Mutations in a nanobody directed at an Asgard exosome protein

Target, an exosome protein from the Asgard group (possibly a single domain): MPFIRKIEARAYAYTTEVPERVQSALLQLFPEDVYEELELEVEETESHLGLTIVVFEVALENKKACSKTIDYLLSRLSEGDRYYLRSTLERRIDERCRIYFRFDKQAAYLESIEVAQGPDLINFQLHLIEYPRCEQEDAVAFLTERIDALEAAEDVD

Starting nanobody (VHH): QVQLQESGGGLVQPGGSLRLSCAASGLGDGINIRSWYRQAPGKERELVATTLNIGDITQYADSVKGRFTISRDNAKNTVSLQMNSLKPEDTAVYYCNLLYFEDFDEDEYWGQGTQVTVSS

Predicted complex (target, then binder):
């Protein structure tokens, strides 16, 4: 069975945005009880006539915190977004067993977690690991089983 | 692979116009900044105009404001620089530039450069 070794997420604040609100949107993807485990990096890129992009990156490497985070994130998504992720999952997994999600930045700014519909997004990545090798079908099964377990628990309650 | 294809340079008289074009292939859904730079003989390369693929964000160097217009066609992944009221001091090699942010990667690409000459 694979497990999540690491979670990374990245968001950008453009010149016309309030950087602190973009950071808040990024943090919306994480449950508050893992915040102490997050490694936050902030870098300002200045390249073009004063056009500045602030890059917010968070990393989470604690195994339990990563597990809590994915379960939290899945529970916050609508049933429609879960179905969409499930139906597109094979296309979200790379050869290094990383699973890519893209979330709507403006929705997260308004404290809602939704799959992105355009380029104004938050990048979110799970790093899975499995001995001796993590195969794509193992990553698919990993996430599918977590979605199934979540939906089964919701039906009982 | 991302590739840039420039066109549109040439020789023009003062007061004339030229339109530069830069098509990009291999772009995904990521954030990109498309820019035009120029370099005149004996001078450092300078940023002339820039645009972001989100919103209506554009910026221009003071020396070209009101004369140059950057525009993009997202369906064709093409940016253009319309250069009007050209002056001899606009003579330079013009380069298109792409900063591309896809997922967790950040890459920069340059065109080959195209000569613009403004001369009597």
């Amino acid at each position: 069975m694979p497990f999540i070794r690491k979670i990374e997420a990245r968001a950008y604040a453009y010149t016309t945005e309030v950087p602190e609100r973009v950071q808040s949107a990024l943090l919306q993807l994480f449950p508050e009880d893992v915040y102490e485990e997050l490694e936050l990096e902030v870098e300002e890129t200045e390249s073009h006539l004063g056009l500045t992009i602030v890059v917010f990156e968070v990393a989470l490497e604690n195994k339990k915190a990563c597990s809590k985070t994915i379960d939290y994130l899945l529970s916050r998504l609508s049933e429609g977004d879960r179905y969409y992720l499930r139906s597109t999952l094979e296309r979200r997994i790379d050869e290094r067993c990383r699973i890519y999600f893209r979330f709507d930045k403006q929705a997260a700014y308004l404290e809602s977690i939704e799959v992105a519909q355009g380029p104004d997004l938050i990048n979110f990545q799970l790093h899975l690991i499995e001995y001796p090798r993590c195969e794509q079908e193992d990553a698919v099964a990993f996430l599918t089983e977590r979605i199934d377990a979540l939906e089964a628990a919701e039906d009982v309650d | 692979q991302v590739q840039l294809q420039e066109s549109g340079g040439g020789l023009v008289q003062p007061g004339g116009s030229l339109r530069l074009s830069c098509a990009a292939s291999g772009l995904g859904d990521g954030i990109n900044i498309r820019s035009w730079y120029r370099q005149a003989p004996g001078k450092e390369r300078e940023l002339v105009a820039t645009t972001l693929n989100i919103g209506d964000i554009t910026q221009y160097a003071d020396s070209v404001k009101g004369r140059f217009t950057i525009s993009r066609d997202n369906a064709k992944n093409t940016v253009s620089l319309q250069m009007n009221s050209l002056k001899p001091e606009d003579t330079a090699v013009y380069y298109c530039n792409l900063l591309y942010f896809e997922d967790f990667d950040e890459d920069e690409y340059w065109g080959q450069g195209t000569q613009v000459t403004v001369s009597s």

The site spans target strands, which carry Arg10, Tyr12, Arg102 and Asn123, and loops, which carry Tyr14, His48, Leu49, Leu51, Ile53 and Pro119. The binder's CDR3 lies on the strands, CDR2 meets the loops, and CDR1 reaches both. Numbering is sequential along each chain and follows no antibody scheme. All structures and effects on binding are computed by a predictive model, and none is measured.

In round 1, upon F101Y and E102Q, the complex is predicted to form more readily. Binder Tyr101 keeps the phenylalanine's packing against target Tyr12 and also reaches Ile53, while binder residue 102 only grazes target Arg102 either way. The wider aromatic contact may explain the gain, although the mutations are not tested separately. Both are carried forward.

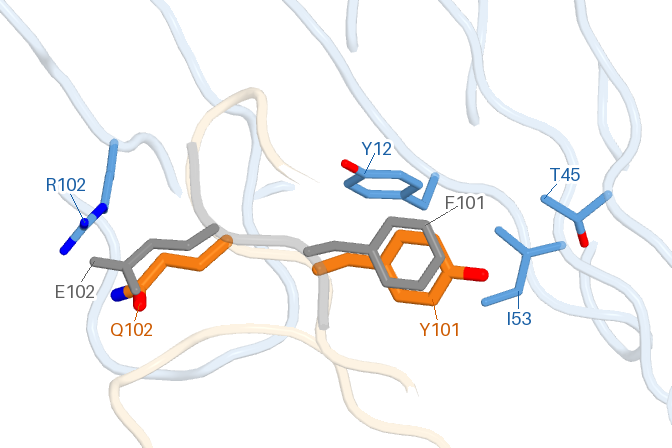
F101Y and E102Q, with old side chains in gray, new ones in orange, and target Tyr12, Thr45, Ile53 and Arg102 in blue. The close-ups each come from a single predicted structure, whose polar contacts are dashed; the text goes by what most predictions agree on, which may be fewer bonds.

Round 2, Y101I with D105W, gives a binder predicted to be far looser than the best design so far. The variant cannot be placed reliably. Losing the ring against target Tyr12 and Ile53 may be responsible, as may adding bulk near target Arg10.

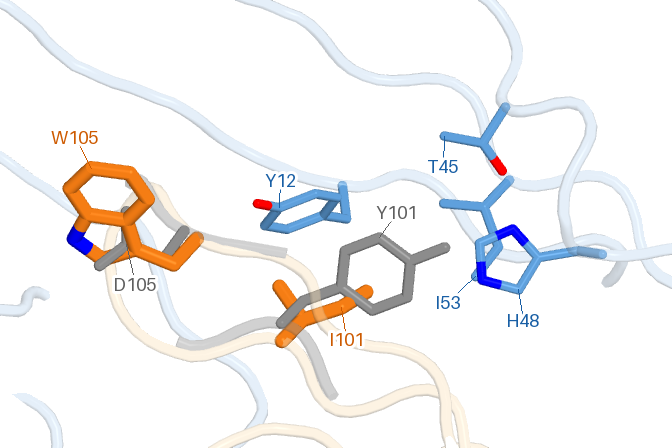
Y101I and D105W, with target Tyr12, Thr45, His48 and Ile53.

In round 3, the Y101L and E106K variant's affinity is estimated to be lower than that of the best design so far. Its binding mode is uncertain. Leucine lacks the aromatic ring, and lysine puts a positive charge where binder Glu106 formed a salt bridge with target Arg10.

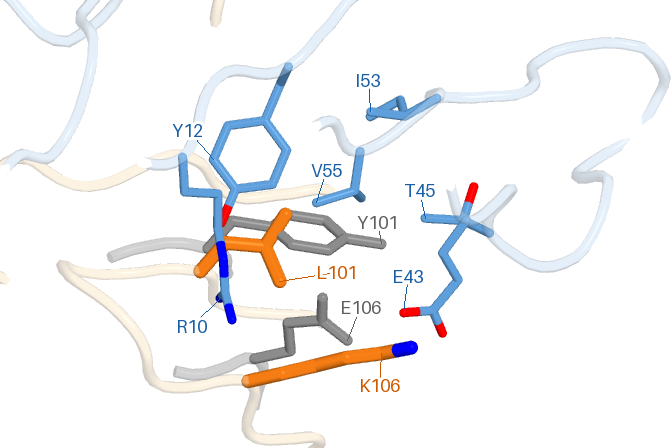
Y101L and E106K, with target Arg10, Tyr12 and Ile53.

Round 4 introduces Q102W and D103Y, and in silico the affinity is on par with the best design so far. Binder Tyr103 trades the salt bridge to target Arg102 for packing against Tyr100 and Arg102, keeping its backbone hydrogen bond to Asn123. Binder Trp102 hardly engages the target. Packing may offset the lost charge pair, and neither mutation is kept.

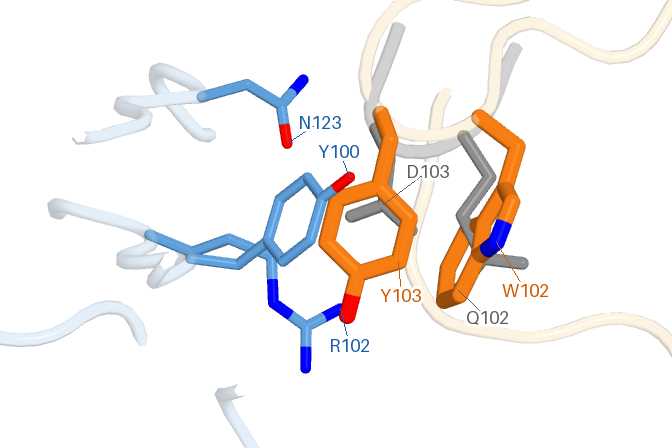
Q102W and D103Y, with target Tyr100, Arg102 and Asn123.

In round 5, D29E and D103N seem to leave predicted affinity intact. Binder Asn103 hydrogen-bonds to target Arg102 in place of the salt bridge, and binder Glu29 stays peripheral. The bridge from binder Glu106 to target Arg10 also disappears, suggesting that neither charge pair is essential. The mutations are not retained.

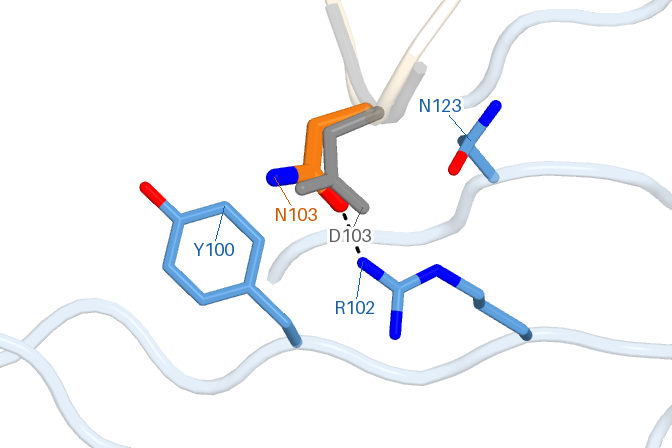
D103N, with target Tyr100, Arg102 and Asn123.

If Y101H and F104H are introduced, as in round 6, the target is expected to find the binder a far looser partner. No dependable pose emerges. Binder Phe104 had lain across target residues 8–10 and 123–125, and the smaller, more polar histidine probably substitutes poorly there, at position 101, or at both.

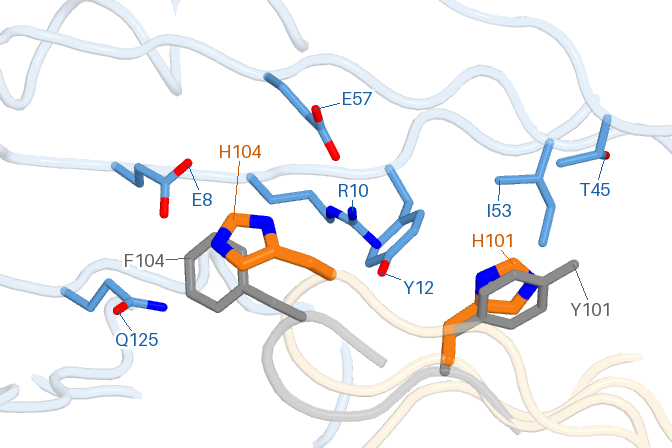
Y101H and F104H, laid onto the earlier design's pose, with target Glu8, Arg10, Tyr12, Ile53 and Gln125.

Upon I54V and L99I in round 7, the modelled complex forms more readily. Binder Val54 keeps the contacts with target Tyr14, Pro119 and Asp120 using one carbon fewer. Binder residue 99 eases away from target His48, and binder Ile57 gains packing against target Tyr14. The altered shapes may let CDR2 settle better on the loops. Both mutations are carried forward.

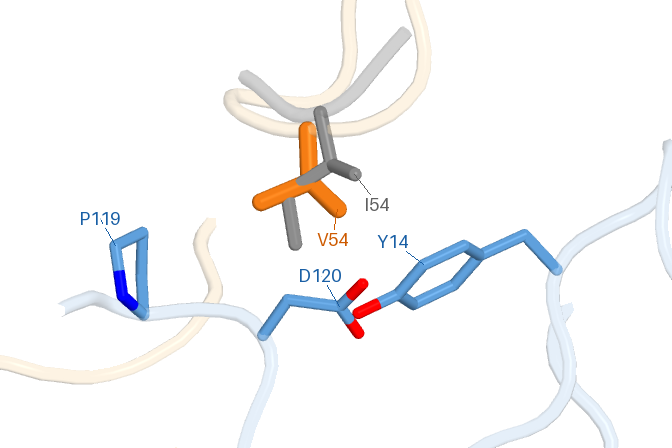
I54V, with target Tyr14, Pro119 and Asp120.

Round 8, T51L with I57Y, yields a binder computed to be much looser than the best design so far. Binder Tyr57 keeps the isoleucine's contacts with target Thr16 and Leu51 but loses Tyr14. The binder's own Leu51 makes no stable contact, and its Phe104 loses target Phe124. The added CDR2 bulk may shift the binder's seating.

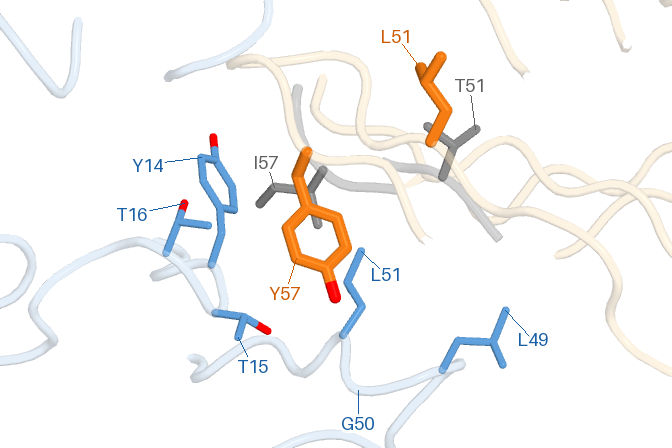
T51L and I57Y, with target Tyr14, Thr16, Leu49 and Leu51.

In round 9, the D56G and Y100D variant's affinity is estimated to exceed that of the best design so far. Neither binder position steadily touches the target before or after, and binder Thr50 loses its packing against target Leu51. The contacts do not explain the gain. Both mutations are carried forward.

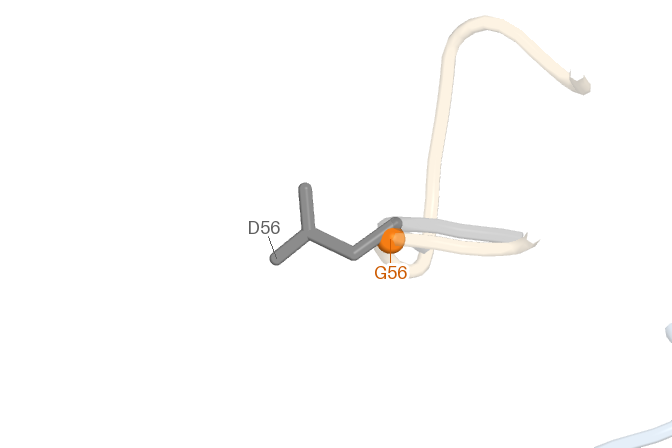
D56G, with no target residue close enough to draw.

Round 10 pairs G30N with D103E, and in silico the affinity declines. Binder Asn30 gains a hydrogen bond to target Arg102, and the longer Glu103 keeps its salt bridge but loses the backbone bond to target Asn123. Binder Asp29 also loses a salt bridge to target Arg102, and binder Phe104 a backbone bond to target Arg10. Crowding around Arg102 is a possible cause.

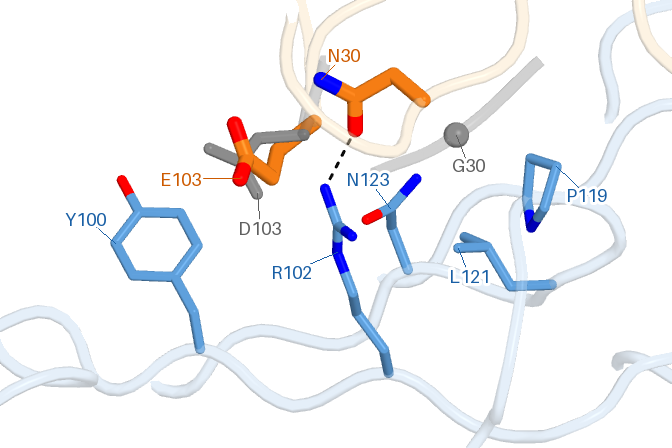
G30N and D103E, with target Tyr100, Arg102 and Asn123.

In round 11, G30Y and E106K seem to diminish predicted affinity sharply. Where glycine made little contact, binder Tyr30 packs against target Tyr12, Pro119, Leu121 and Asn123 and hydrogen-bonds to the last. However, target Arg10 loses both its salt bridge to binder residue 106 and its backbone bond to binder Phe104. The added contacts apparently cannot offset a like charge near Arg10, a displaced loop, or both.

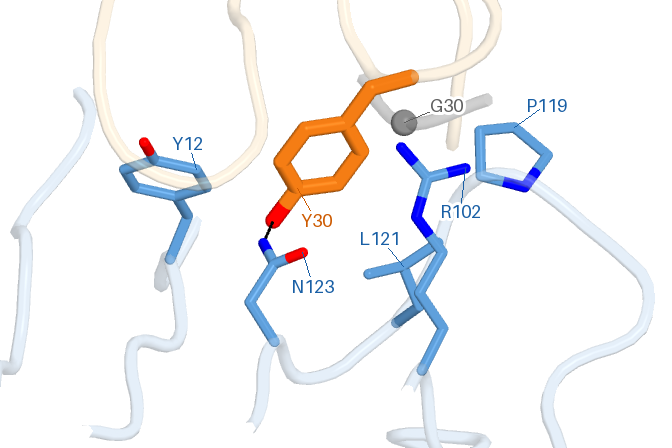
G30Y, with target Tyr12, Pro119, Leu121 and Asn123.

With G30Y and D103E in round 12, the target is expected to find the binder a much looser partner. Binder Tyr30 now only brushes the surface, and target Arg102 loses its salt bridges to binder residues 29 and 103. Because binder Glu106 is unchanged here, suspicion falls more heavily on replacing Gly30.

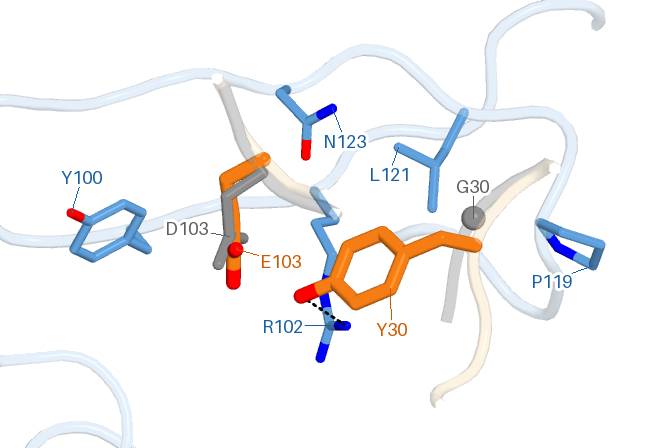
G30Y and D103E, with target Tyr100, Arg102, Pro119 and Asn123.

Upon I33V and Y101W in round 13, the complex is predicted to form far less readily, and its geometry is unresolved. Binder Ile33 and Tyr101 had both rested against target Ile53, so shrinking one while enlarging the other may spoil a shared hydrophobic fit.

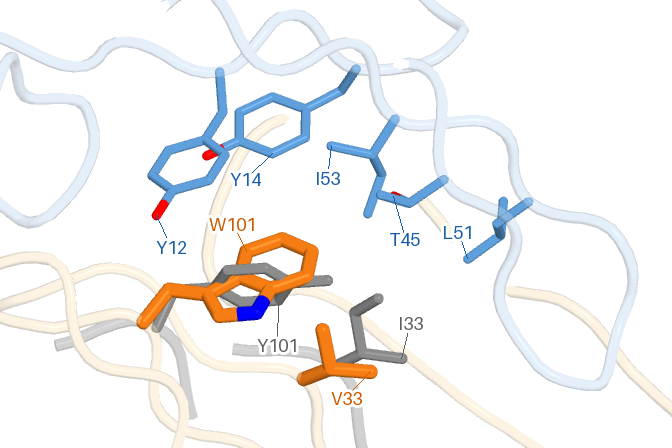
I33V and Y101W, with target Tyr12, Leu51 and Ile53.

Round 14, I57V with D103G, gives a binder predicted to be on par with the best design so far. Binder Val57 keeps target Leu51 but loses Thr16. Binder Gly103 gives up target Tyr100 and Arg102 yet retains the backbone bond to Asn123, suggesting that the side chain here is dispensable. Neither mutation is kept.

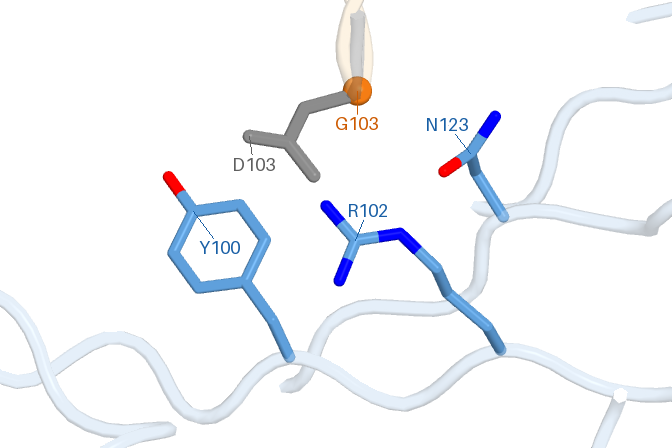
D103G, with target Tyr100, Arg102 and Asn123.

In round 15, the G30I and Y101F variant's affinity is estimated to be far lower than that of the best design so far. It has no reliable placement. Phe101 packed against target Tyr12 in the starting binder, so the branched residue replacing Gly30 is the likelier disruption, though losing the tyrosine hydroxyl may contribute.

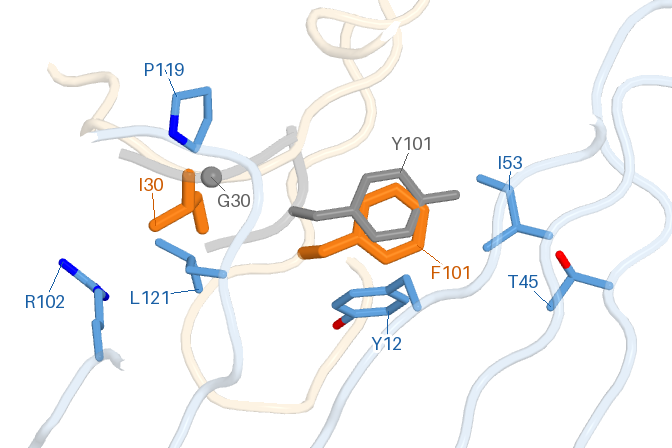
G30I and Y101F, with target Tyr12, Ile53, Pro119 and Leu121.

Round 16 brings D103F and F104E, and the computed affinity declines. Binder Phe103 takes over much of the strand patch that Phe104 occupied, including the backbone bond to target Arg10, while Glu104 pairs with target Arg98. CDR3 appears to slip by one residue, which suggests that this patch favors an aromatic ring.

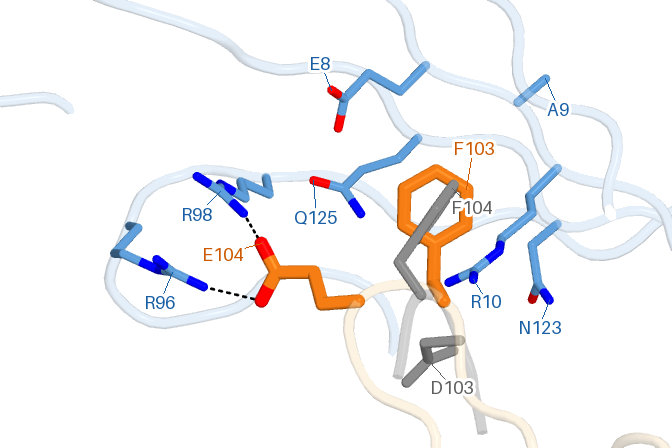
D103F and F104E, with target Glu8, Arg10, Arg98, Asn123 and Gln125.

In round 17, I31S and Y101S seem to reduce predicted affinity greatly, leaving no trustworthy pose. Both original binder residues packed against target Tyr12, with Ile31 also covering target Tyr14. Two small polar serines probably leave these rings poorly covered.

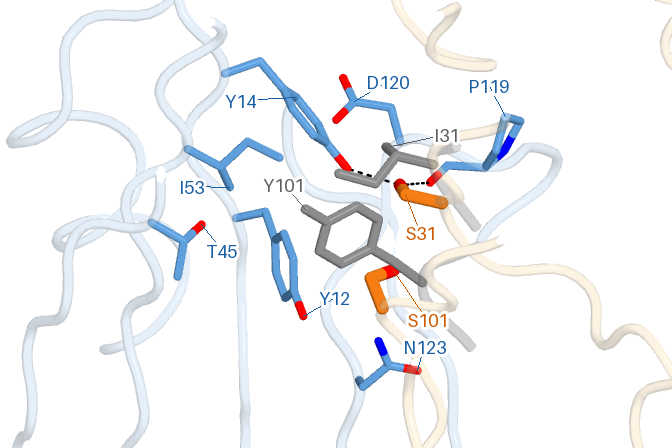
I31S and Y101S, with target Tyr12, Tyr14 and Ile53.

If I31P and V54I are introduced, as in round 18, the target is expected to find the binder a looser partner. Both positions keep their target partners, so the contacts offer no explanation. Proline may constrain CDR1, and restoring Ile54 may undo part of the gain from round 7.

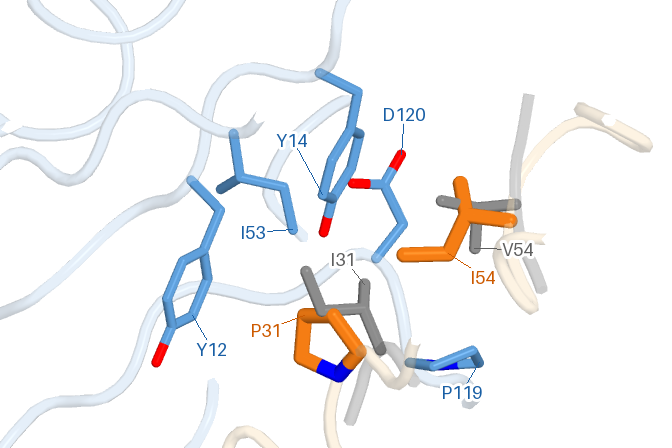
I31P and V54I, with target Tyr12, Tyr14, Pro119 and Asp120.

The best design overall is that of round 9, carrying I54V, D56G, L99I, Y100D, F101Y and E102Q. It is predicted to bind far better than the starting nanobody, with moderate confidence in the modelled interface.

Final sequence: QVQLQESGGGLVQPGGSLRLSCAASGLGDGINIRSWYRQAPGKERELVATTLNVGGITQYADSVKGRFTISRDNAKNTVSLQMNSLKPEDTAVYYCNLIDYQDFDEDEYWGQGTQVTVSS

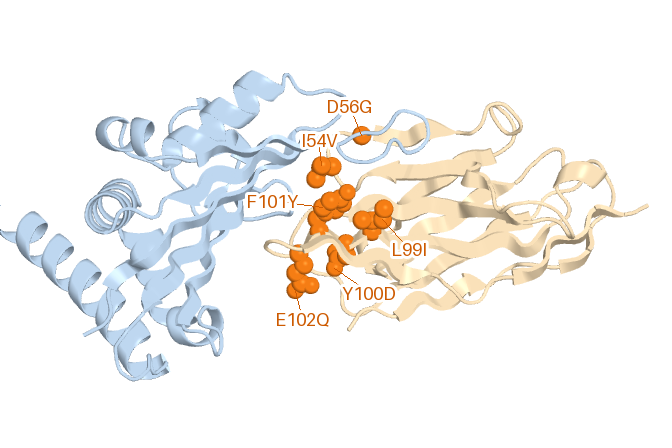
The final complex, with the target in pale blue, the binder in pale orange, and side chains that differ from the start as orange spheres.

Against this target, the predictions favor two aromatic anchors in CDR3: Tyr101 against target Tyr12 and Ile53, and Phe104 across the target strands bearing Arg10 and Asn123. They also favor moderately sized aliphatic residues at binder positions 31, 33, 54 and 57, covering target Tyr14, Leu51, Ile53 and Pro119. Binder Asp29, Asp103 and Glu106 complement the target's arginines, although position 103 accepts tyrosine, asparagine or glycine in variants that keep its backbone bond to target Asn123. Since every mutation is tested with a partner, these assignments remain inferences. On that basis, the predictions disfavor replacing either aromatic anchor, giving Gly30 a side chain, putting serine or proline at position 31, enlarging positions 51 and 57 together, or placing lysine at position 106 near target Arg10.